A nanobody against the helical face of an Hpt domain

The surface that the nanobody covered on its target, an Hpt domain-containing protein from Noviherbaspirillum, was mostly helical, with hydrophobic side chains lying among charged and small polar ones. All structures and outcomes described here were predicted by computation, and none was tested in the laboratory.

Target sequence: MTPPPVYRCCQPGLLFDAVDRDAVIFLDLAQVFHQETIARFDDIVRASAAGAFADMGYEAHSLKGTVGAVGATGLVQLLRDIETAGLEQRRPCTAEQLAQLQQQLQAARDDMAAFVATLQQPD

Starting nanobody sequence: QVQLVESGGGLVQAGGSLRLSCAASGYPSGLLEMGWFRQAPGKEREGVAAMNLFDGDTLYADSVKGRFTISRDKGKNTVYLQMDSLKPEDTATYYCAASRFSSAFRDYEHWGQGTQVTVSS

Structure prediction before any mutation:
Amino acid sequence: MTPPPVYRCCQPGLLFDAVDRDAVIFLDLAQVFHQETIARFDDIVRASAAGAFADMGYEAHSLKGTVGAVGATGLVQLLRDIETAGLEQRRPCTAEQLAQLQQQLQAARDDMAAFVATLQQPD
Amino acid sequence: QVQLVESGGGLVQAGGSLRLSCAASGYPSGLLEMGWFRQAPGKEREGVAAMNLFDGDTLYADSVKGRFTISRDKGKNTVYLQMDSLKPEDTATYYCAASRFSSAFRDYEHWGQGTQVTVSS
Repeated sequence: MTPPPVYRCCQPGLLFDAVDRDAVIFLDLAQVFHQETIARFDDIVRASAAGAFADMGYEAHSLKGTVGAVGATGLVQLLRDIETAGLEQRRPCTAEQLAQLQQQLQAARDDMAAFVATLQQPD
Repeated sequence: QVQLVESGGGLVQAGGSLRLSCAASGYPSGLLEMGWFRQAPGKEREGVAAMNLFDGDTLYADSVKGRFTISRDKGKNTVYLQMDSLKPEDTATYYCAASRFSSAFRDYEHWGQGTQVTVSS
């Protein structure tokens, strides 16, 4: 029996509870989370570099909703700032924002993978 | 399966108001976002307003900011679109849409049948 994981960035149990602790539904949503956190990050980087600030803001809004479902409060705040920069201020992401976003999204993906592993362990 | 049922469409004079509603049913959990789209004859369908069902955060198209408001019933899977200061250009079929992930007006998974809004001059 392994010790329970320590979650650093998000609370995967919030999403699990939201789906009535149905592991099949959760595993599907965890795959979507993995794919969306990669794709939306790439889209933010691309839109920021292209000066497409409305698109950058829309992508940040989308990703903010996704990470919010797993209780990643630090990521939510960072993405709210990026959304505002795009939609209201017409400004690109800073290099520091993108580095922090990439690092925290990876941490959230790691937390989700650790939680998935707990659902697949035999007693 | 998620089912979306819109209501509240109709005919209204310019400057008037309408309130659309959309009830989602058939999915036990997992909807993250609901939104409203519209399509006028001969035009591409466009996003109007969206709401994240987890935290209540909203997104609006520029053409409707300050005039339209998306809201929801707490504890229900029902969202509303309050449309104020209506213009003839707002005439369209309005569709409710929903998704398991936040799509920012793109790639919504579930769609309603649509309700007609006609704004006369």

Residues were numbered sequentially along each chain, with no antibody numbering scheme. At the outset, the binder's CDR3 lay against target L29, V32, Y58 and S62, its CDR2 met target Y58, H61, K64 and A69, and its CDR1 also reached target A69. Each mutant was built on the best design up to that point, called the parent sequence, and compared with it.

With E33→G in the binder's CDR1, predicted affinity increased relative to the parent sequence. The glutamate had only grazed target H61, and the glycine made no lasting contact. Removing a charge that had no salt-bridge partner on the target may have lowered the cost of shedding water on binding. The change was carried forward.

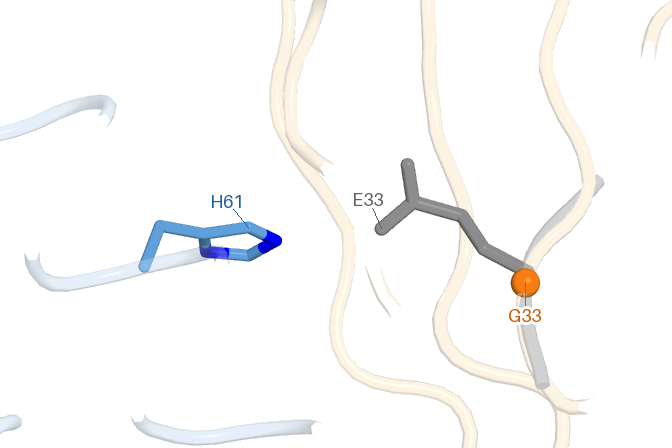
The E33→G change near target H61, with the old side chain in gray, the new one in orange and target residues in blue. Only one of the repeated predictions is pictured each time, with dashes for its possible hydrogen bonds; the description keeps to bonds found in a majority of the models.

After S102→N and A104→D in CDR3, the computed affinity was much lower. Binder S102 had lightly touched target S62 and T66, while binder A104 had rested against target Y58. The mutant could not be placed on the target with confidence, so its contacts were unknown. Extra bulk or a buried charge could have been responsible, and neither change was kept.

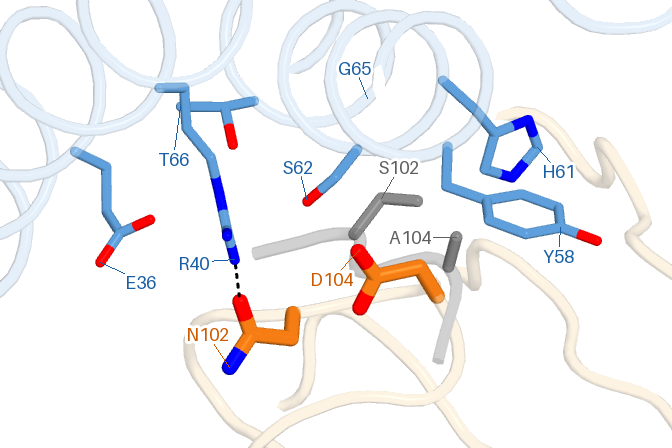
The S102→N and A104→D changes, with target residues including Y58, H61, S62 and T66.

When the binder was modified by S29→R in CDR1 and E109→D in CDR3, its predicted affinity rose. The serine had merely brushed target A18, V19 and D20, whereas the arginine formed a salt bridge with target D22 and leaned on target I25. Binder position 109 had no stable contact in either form. Elsewhere, binder F101 gained contact with target L15, and binder A104 made a backbone hydrogen bond to target S62. A long cation suited this acidic loop, although the two changes were never separated. Both entered the parent sequence.

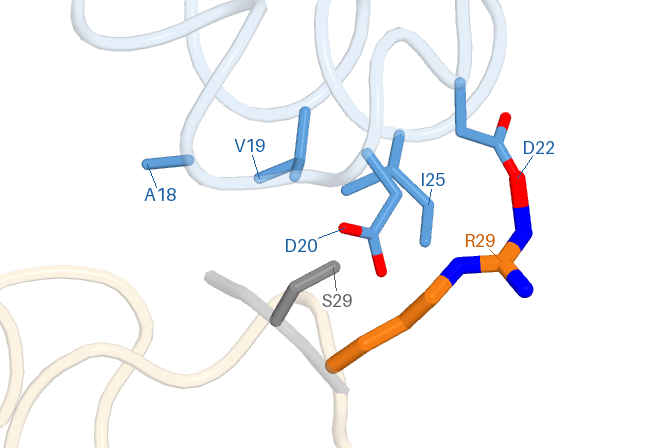
The S29→R change beside target A18, V19, D20, D22 and I25.

If G30→H in CDR1 and F54→Y in CDR2 were made together, binding was expected to be severely compromised. The glycine had skimmed target I25 and L29, and the histidine skimmed only I25. The tyrosine lay against target G68 and A69 and hydrogen-bonded to the backbone of G68, but gave up the phenylalanine's contact with target A18. Despite some gains at target H61, binder R29 lost target I25 and binder F101 lost target L15 and A69, suggesting a shift away from the hydrophobic patch. The pair was discarded.

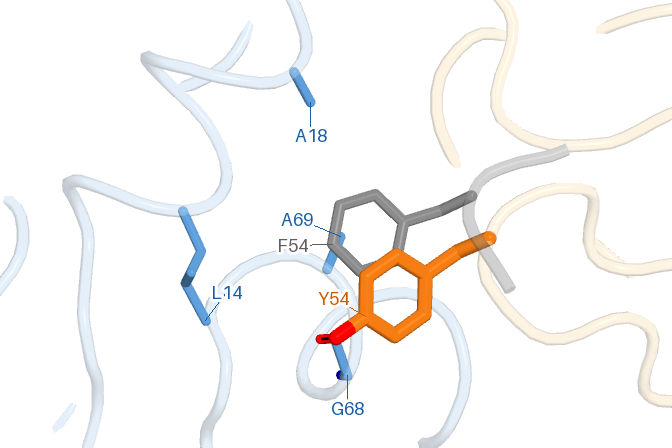
The F54→Y change beside target L14, A18, G68 and A69.

The mutant carrying S102→M and D107→L in CDR3 was modelled as binding far worse than the parent sequence. Binder S102 had sat at the edge of contact with target H61, S62, G65 and T66, and the methionine grazed only S62. The leucine lost the aspartate's faint contact with target R40, and binder F101 left target L15. Crowding, loss of a complementary charge or both may have contributed. The parent sequence stood.

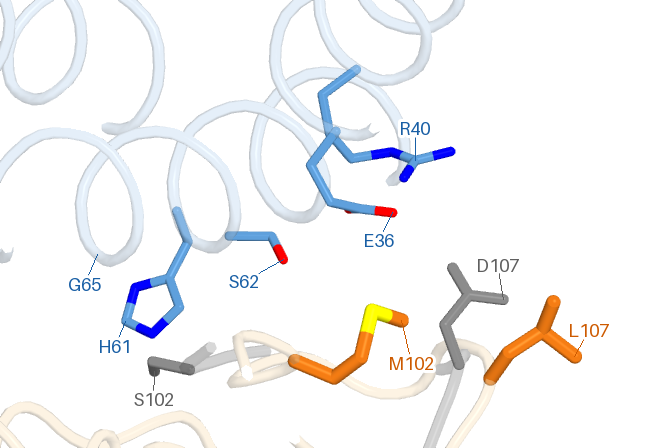
The S102→M and D107→L changes, with target E36, R40, H61, S62 and G65.

For A104→M alone, the predicted outcome was a large loss of affinity. The methionine still lay against target Y58 and also pressed on target S62, but the backbone hydrogen bond to S62 disappeared, as did the contact of binder F101 with target L15. The longer side chain probably held CDR3 away from the helix. Alanine was retained.

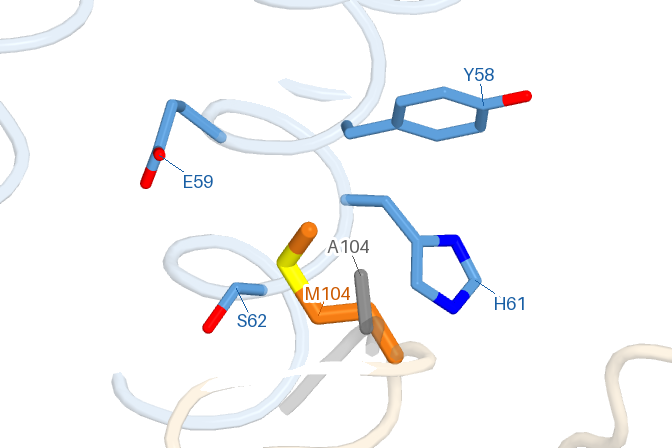
The A104→M change among target Y58, E59, H61 and S62.

With R29→N in CDR1 and F101→L in CDR3, computed affinity decreased sharply. The asparagine hydrogen-bonded to target D20, replacing the arginine's salt bridge to target D22 and its contact with target I25. The phenylalanine had spanned target L15, L29, V32, F33, T66 and A69, whereas the smaller leucine reached only V32, F33 and T66. Binder D57 also moved against target H61 and near the like charge of target E83. Either change could have been costly, and both were dropped.

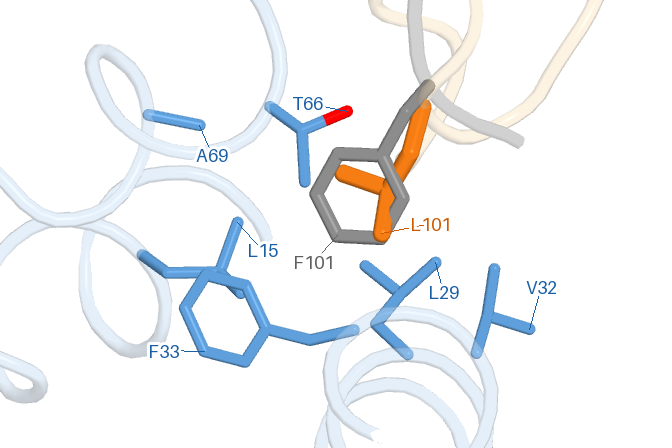
The F101→L change among target L15, L29, V32, F33, T66 and A69.

After S102→R alone, predicted affinity was far lower. Of the serine's light contacts with target H61, S62, G65 and T66, the arginine kept only the one with S62. Binder R29 lost target I25, and binder F101 lost target L15 and A69. Together with the asparagine and methionine mutants, this suggested that the position had little room for anything larger than serine, which stayed.

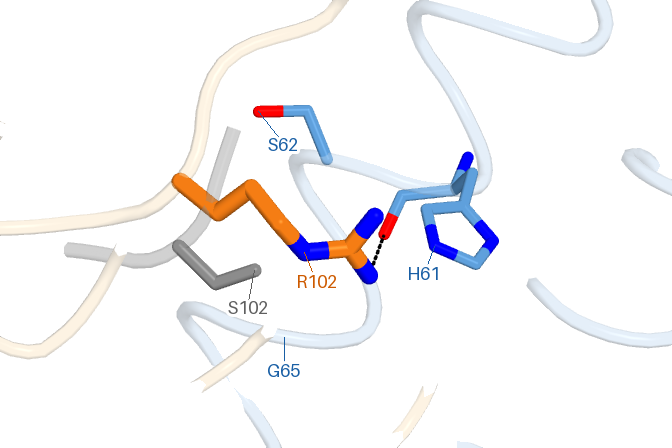
The S102→R change facing target H61, S62 and G65.

When G30→D in CDR1 and R100→Y in CDR3 were introduced, modelled affinity fell steeply. The aspartate only brushed target A18. Binder R100 had paired with target D28 while lying across target L29 and V32, and the tyrosine kept just the L29 contact. Binder R29 also lost target D22 and I25, and binder A104 lost its hydrogen bond to target S62. Exchanging a cation for an anion near an acidic surface plausibly hurt, but the blame could not be divided. Neither change was adopted.

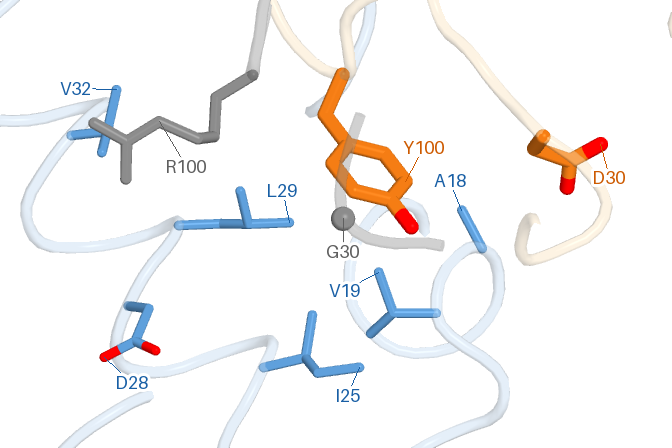
The R100→Y and G30→D changes, with target A18, V19, I25, D28, L29 and V32.

If L31→Y was made in CDR1, binding was predicted to improve. Neither the leucine nor the tyrosine held a steady contact with the target, so the contacts did not explain the gain. The tyrosine joined the parent sequence.

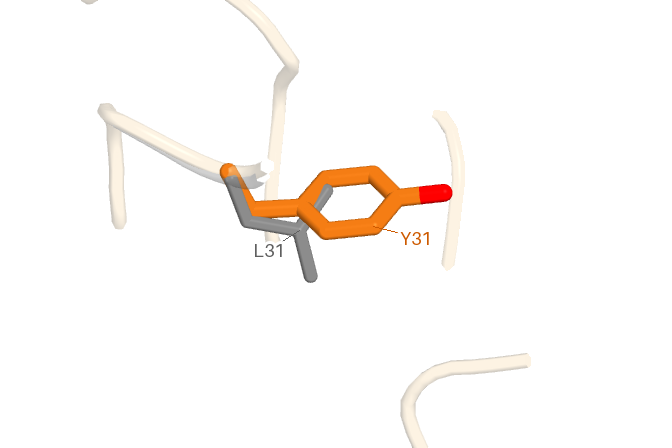
The L31→Y change, with no target residue close enough to be drawn.

The F54→L mutant in CDR2 was computed to bind better than the parent sequence. The phenylalanine had lain over target A18, G68 and A69, while the leucine rested on A69 alone. The gain came with fewer contacts, perhaps because a compact side chain sat more easily on this surface of small residues. Leucine was carried forward.

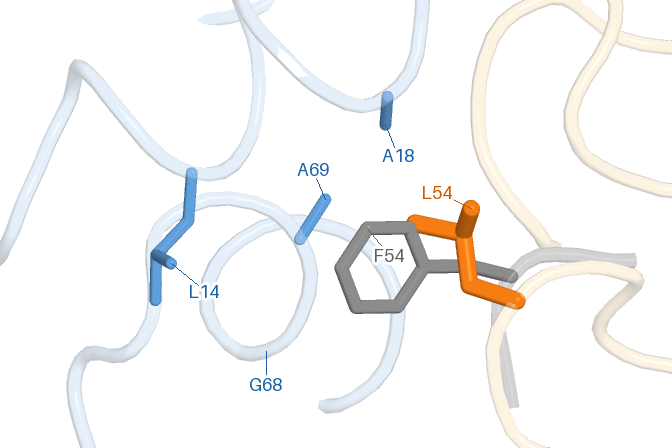
The F54→L change beside target L14, A18, G68 and A69.

For L54→W at the same position, the prediction was a large loss of affinity. The tryptophan kept target A69, added target G68 and hydrogen-bonded to the backbone of target G65. Binder S103, however, lost its hydrogen bonds to target R40 and S62. As with the earlier tyrosine mutant, a new local bond came with losses elsewhere, consistent with a bulky ring displacing the binder. Leucine remained.

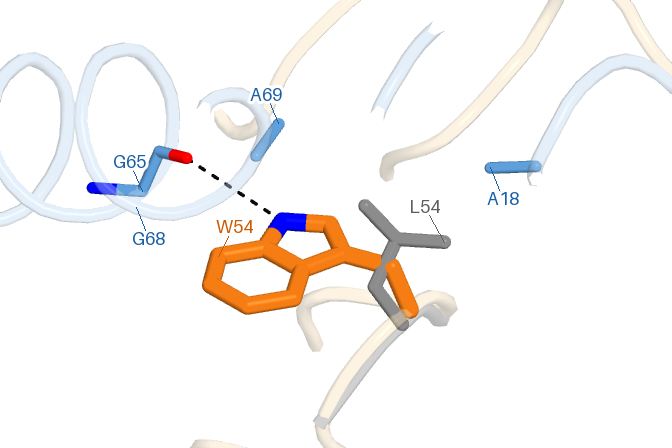
The L54→W change beside target A18, G65, G68 and A69.

With S103→E in CDR3, predicted affinity roughly matched that of the parent sequence. The serine had hydrogen-bonded to target R40 and S62. The glutamate kept a bond to S62 and formed a salt bridge with R40, but also approached the acidic target E36. Attraction and repulsion may have cancelled, and serine was kept.

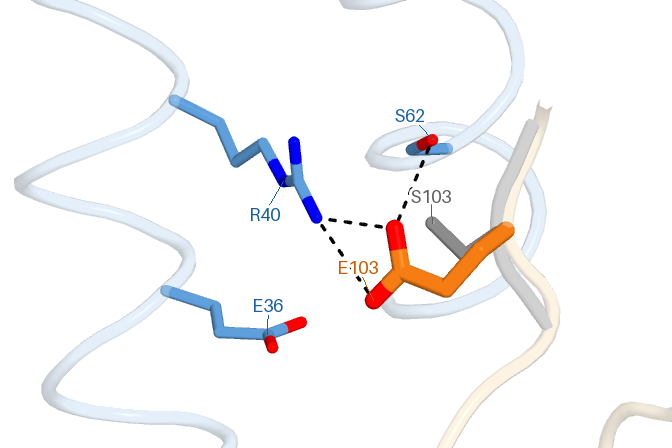
The S103→E change among target E36, R40 and S62.

After A104→T, the expected affinity was much lower. The threonine pressed on target H61 and S62, losing the alanine's contact with target Y58 and its backbone hydrogen bond to S62. Binder S103 lost its bonds to target R40 and S62, binder F105 left target Y58, and binder D107 came near the like charge of target E36. Even a small branched side chain seemed too much here, in line with the aspartate and methionine mutants. The change was rejected.

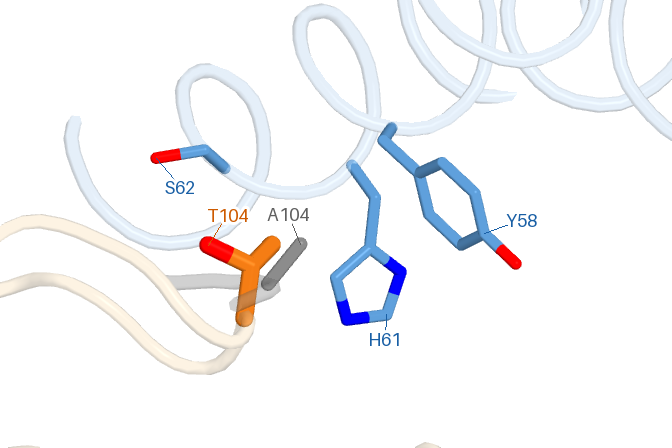
The A104→T change among target Y58, H61 and S62.

When the binder was altered by D57→S in CDR2 and D109→E in CDR3, its predicted affinity fell. Binder D57 had formed a salt bridge with target K64, and the serine made no lasting contact. Position 109 again had no steady partner, so the lost ion pair was the likelier cause, though it was not tested alone. Both aspartates stayed.

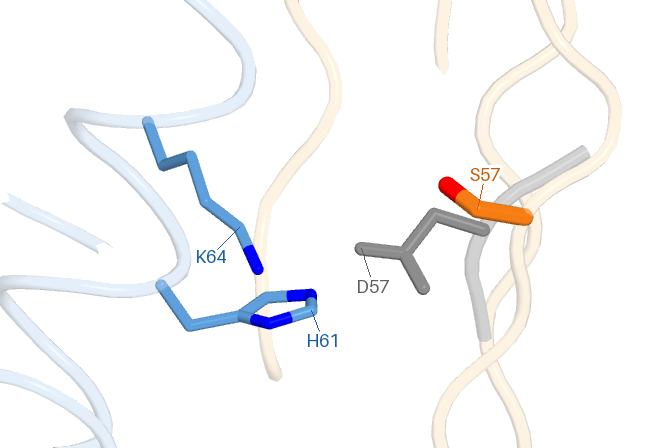
The D57→S change near target H61 and K64.

If N52→D was made in CDR2, modelled binding was left about the same. Both side chains only grazed target G65, and the added charge found no partner on the target. The parent sequence was unchanged.

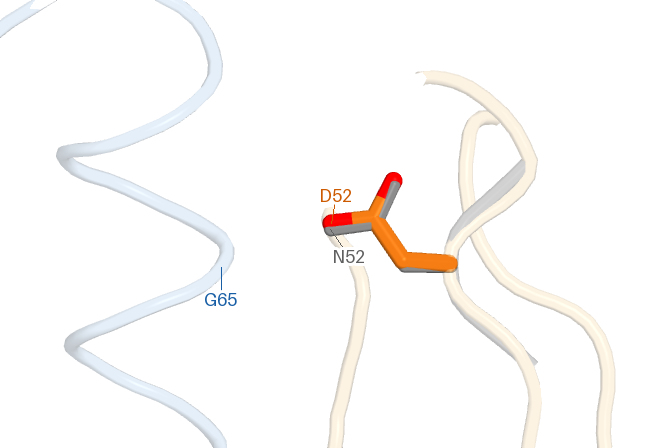
The N52→D change near target G65.

The best design overall was therefore the F54→L mutant, which also carried S29→R, L31→Y, E33→G and E109→D. It was predicted to bind far better than the starting nanobody, with a confidently modelled interface.

Final nanobody sequence: QVQLVESGGGLVQAGGSLRLSCAASGYPRGYLGMGWFRQAPGKEREGVAAMNLLDGDTLYADSVKGRFTISRDKGKNTVYLQMDSLKPEDTATYYCAASRFSSAFRDYDHWGQGTQVTVSS

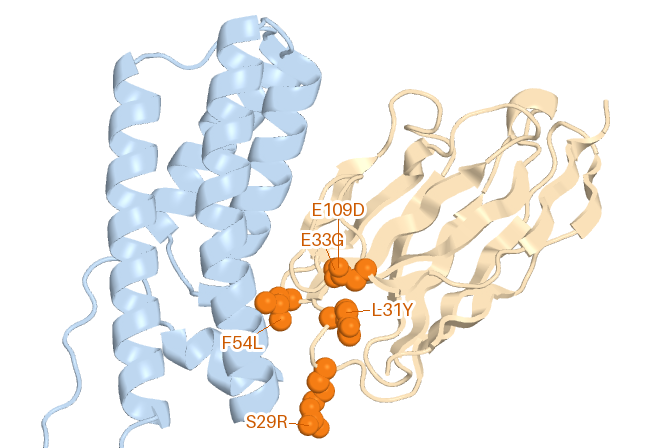
The whole final complex, with the target in pale blue, the binder in pale orange and the side chains that differ from the start as orange spheres.

The predictions favored a binder with a large aromatic side chain at position 101, covering the largely hydrophobic patch of target L15, L29, V32, F33, T66 and A69. They favored small residues where CDR3 met the helix bearing target Y58 and S62: serine at 102, alanine at 104, and a hydrogen-bonding side chain at 103. Compact leucine was preferred at binder position 54, over target A69, and glycine was preferred to glutamate at 33. Tyrosine at 31 was favored for reasons the contacts did not reveal.

Around this core, the favored design matched charges, with binder R29 against target D20 and D22, binder R100 against target D28, binder R106 against target D43 and E59, binder D57 against target K64, and binder D107 against target R40. Binder Y27 bonded to target D22, and binder L59 and F105 lay against target Y58. Support for the individual ion pairs came only from combined changes or from the modelled structure, as did the case for keeping F101 and G30. The predictions argued most clearly against enlarging binder positions 102 and 104 or placing a bulky ring at 54, where a new local contact did not make up for those lost elsewhere.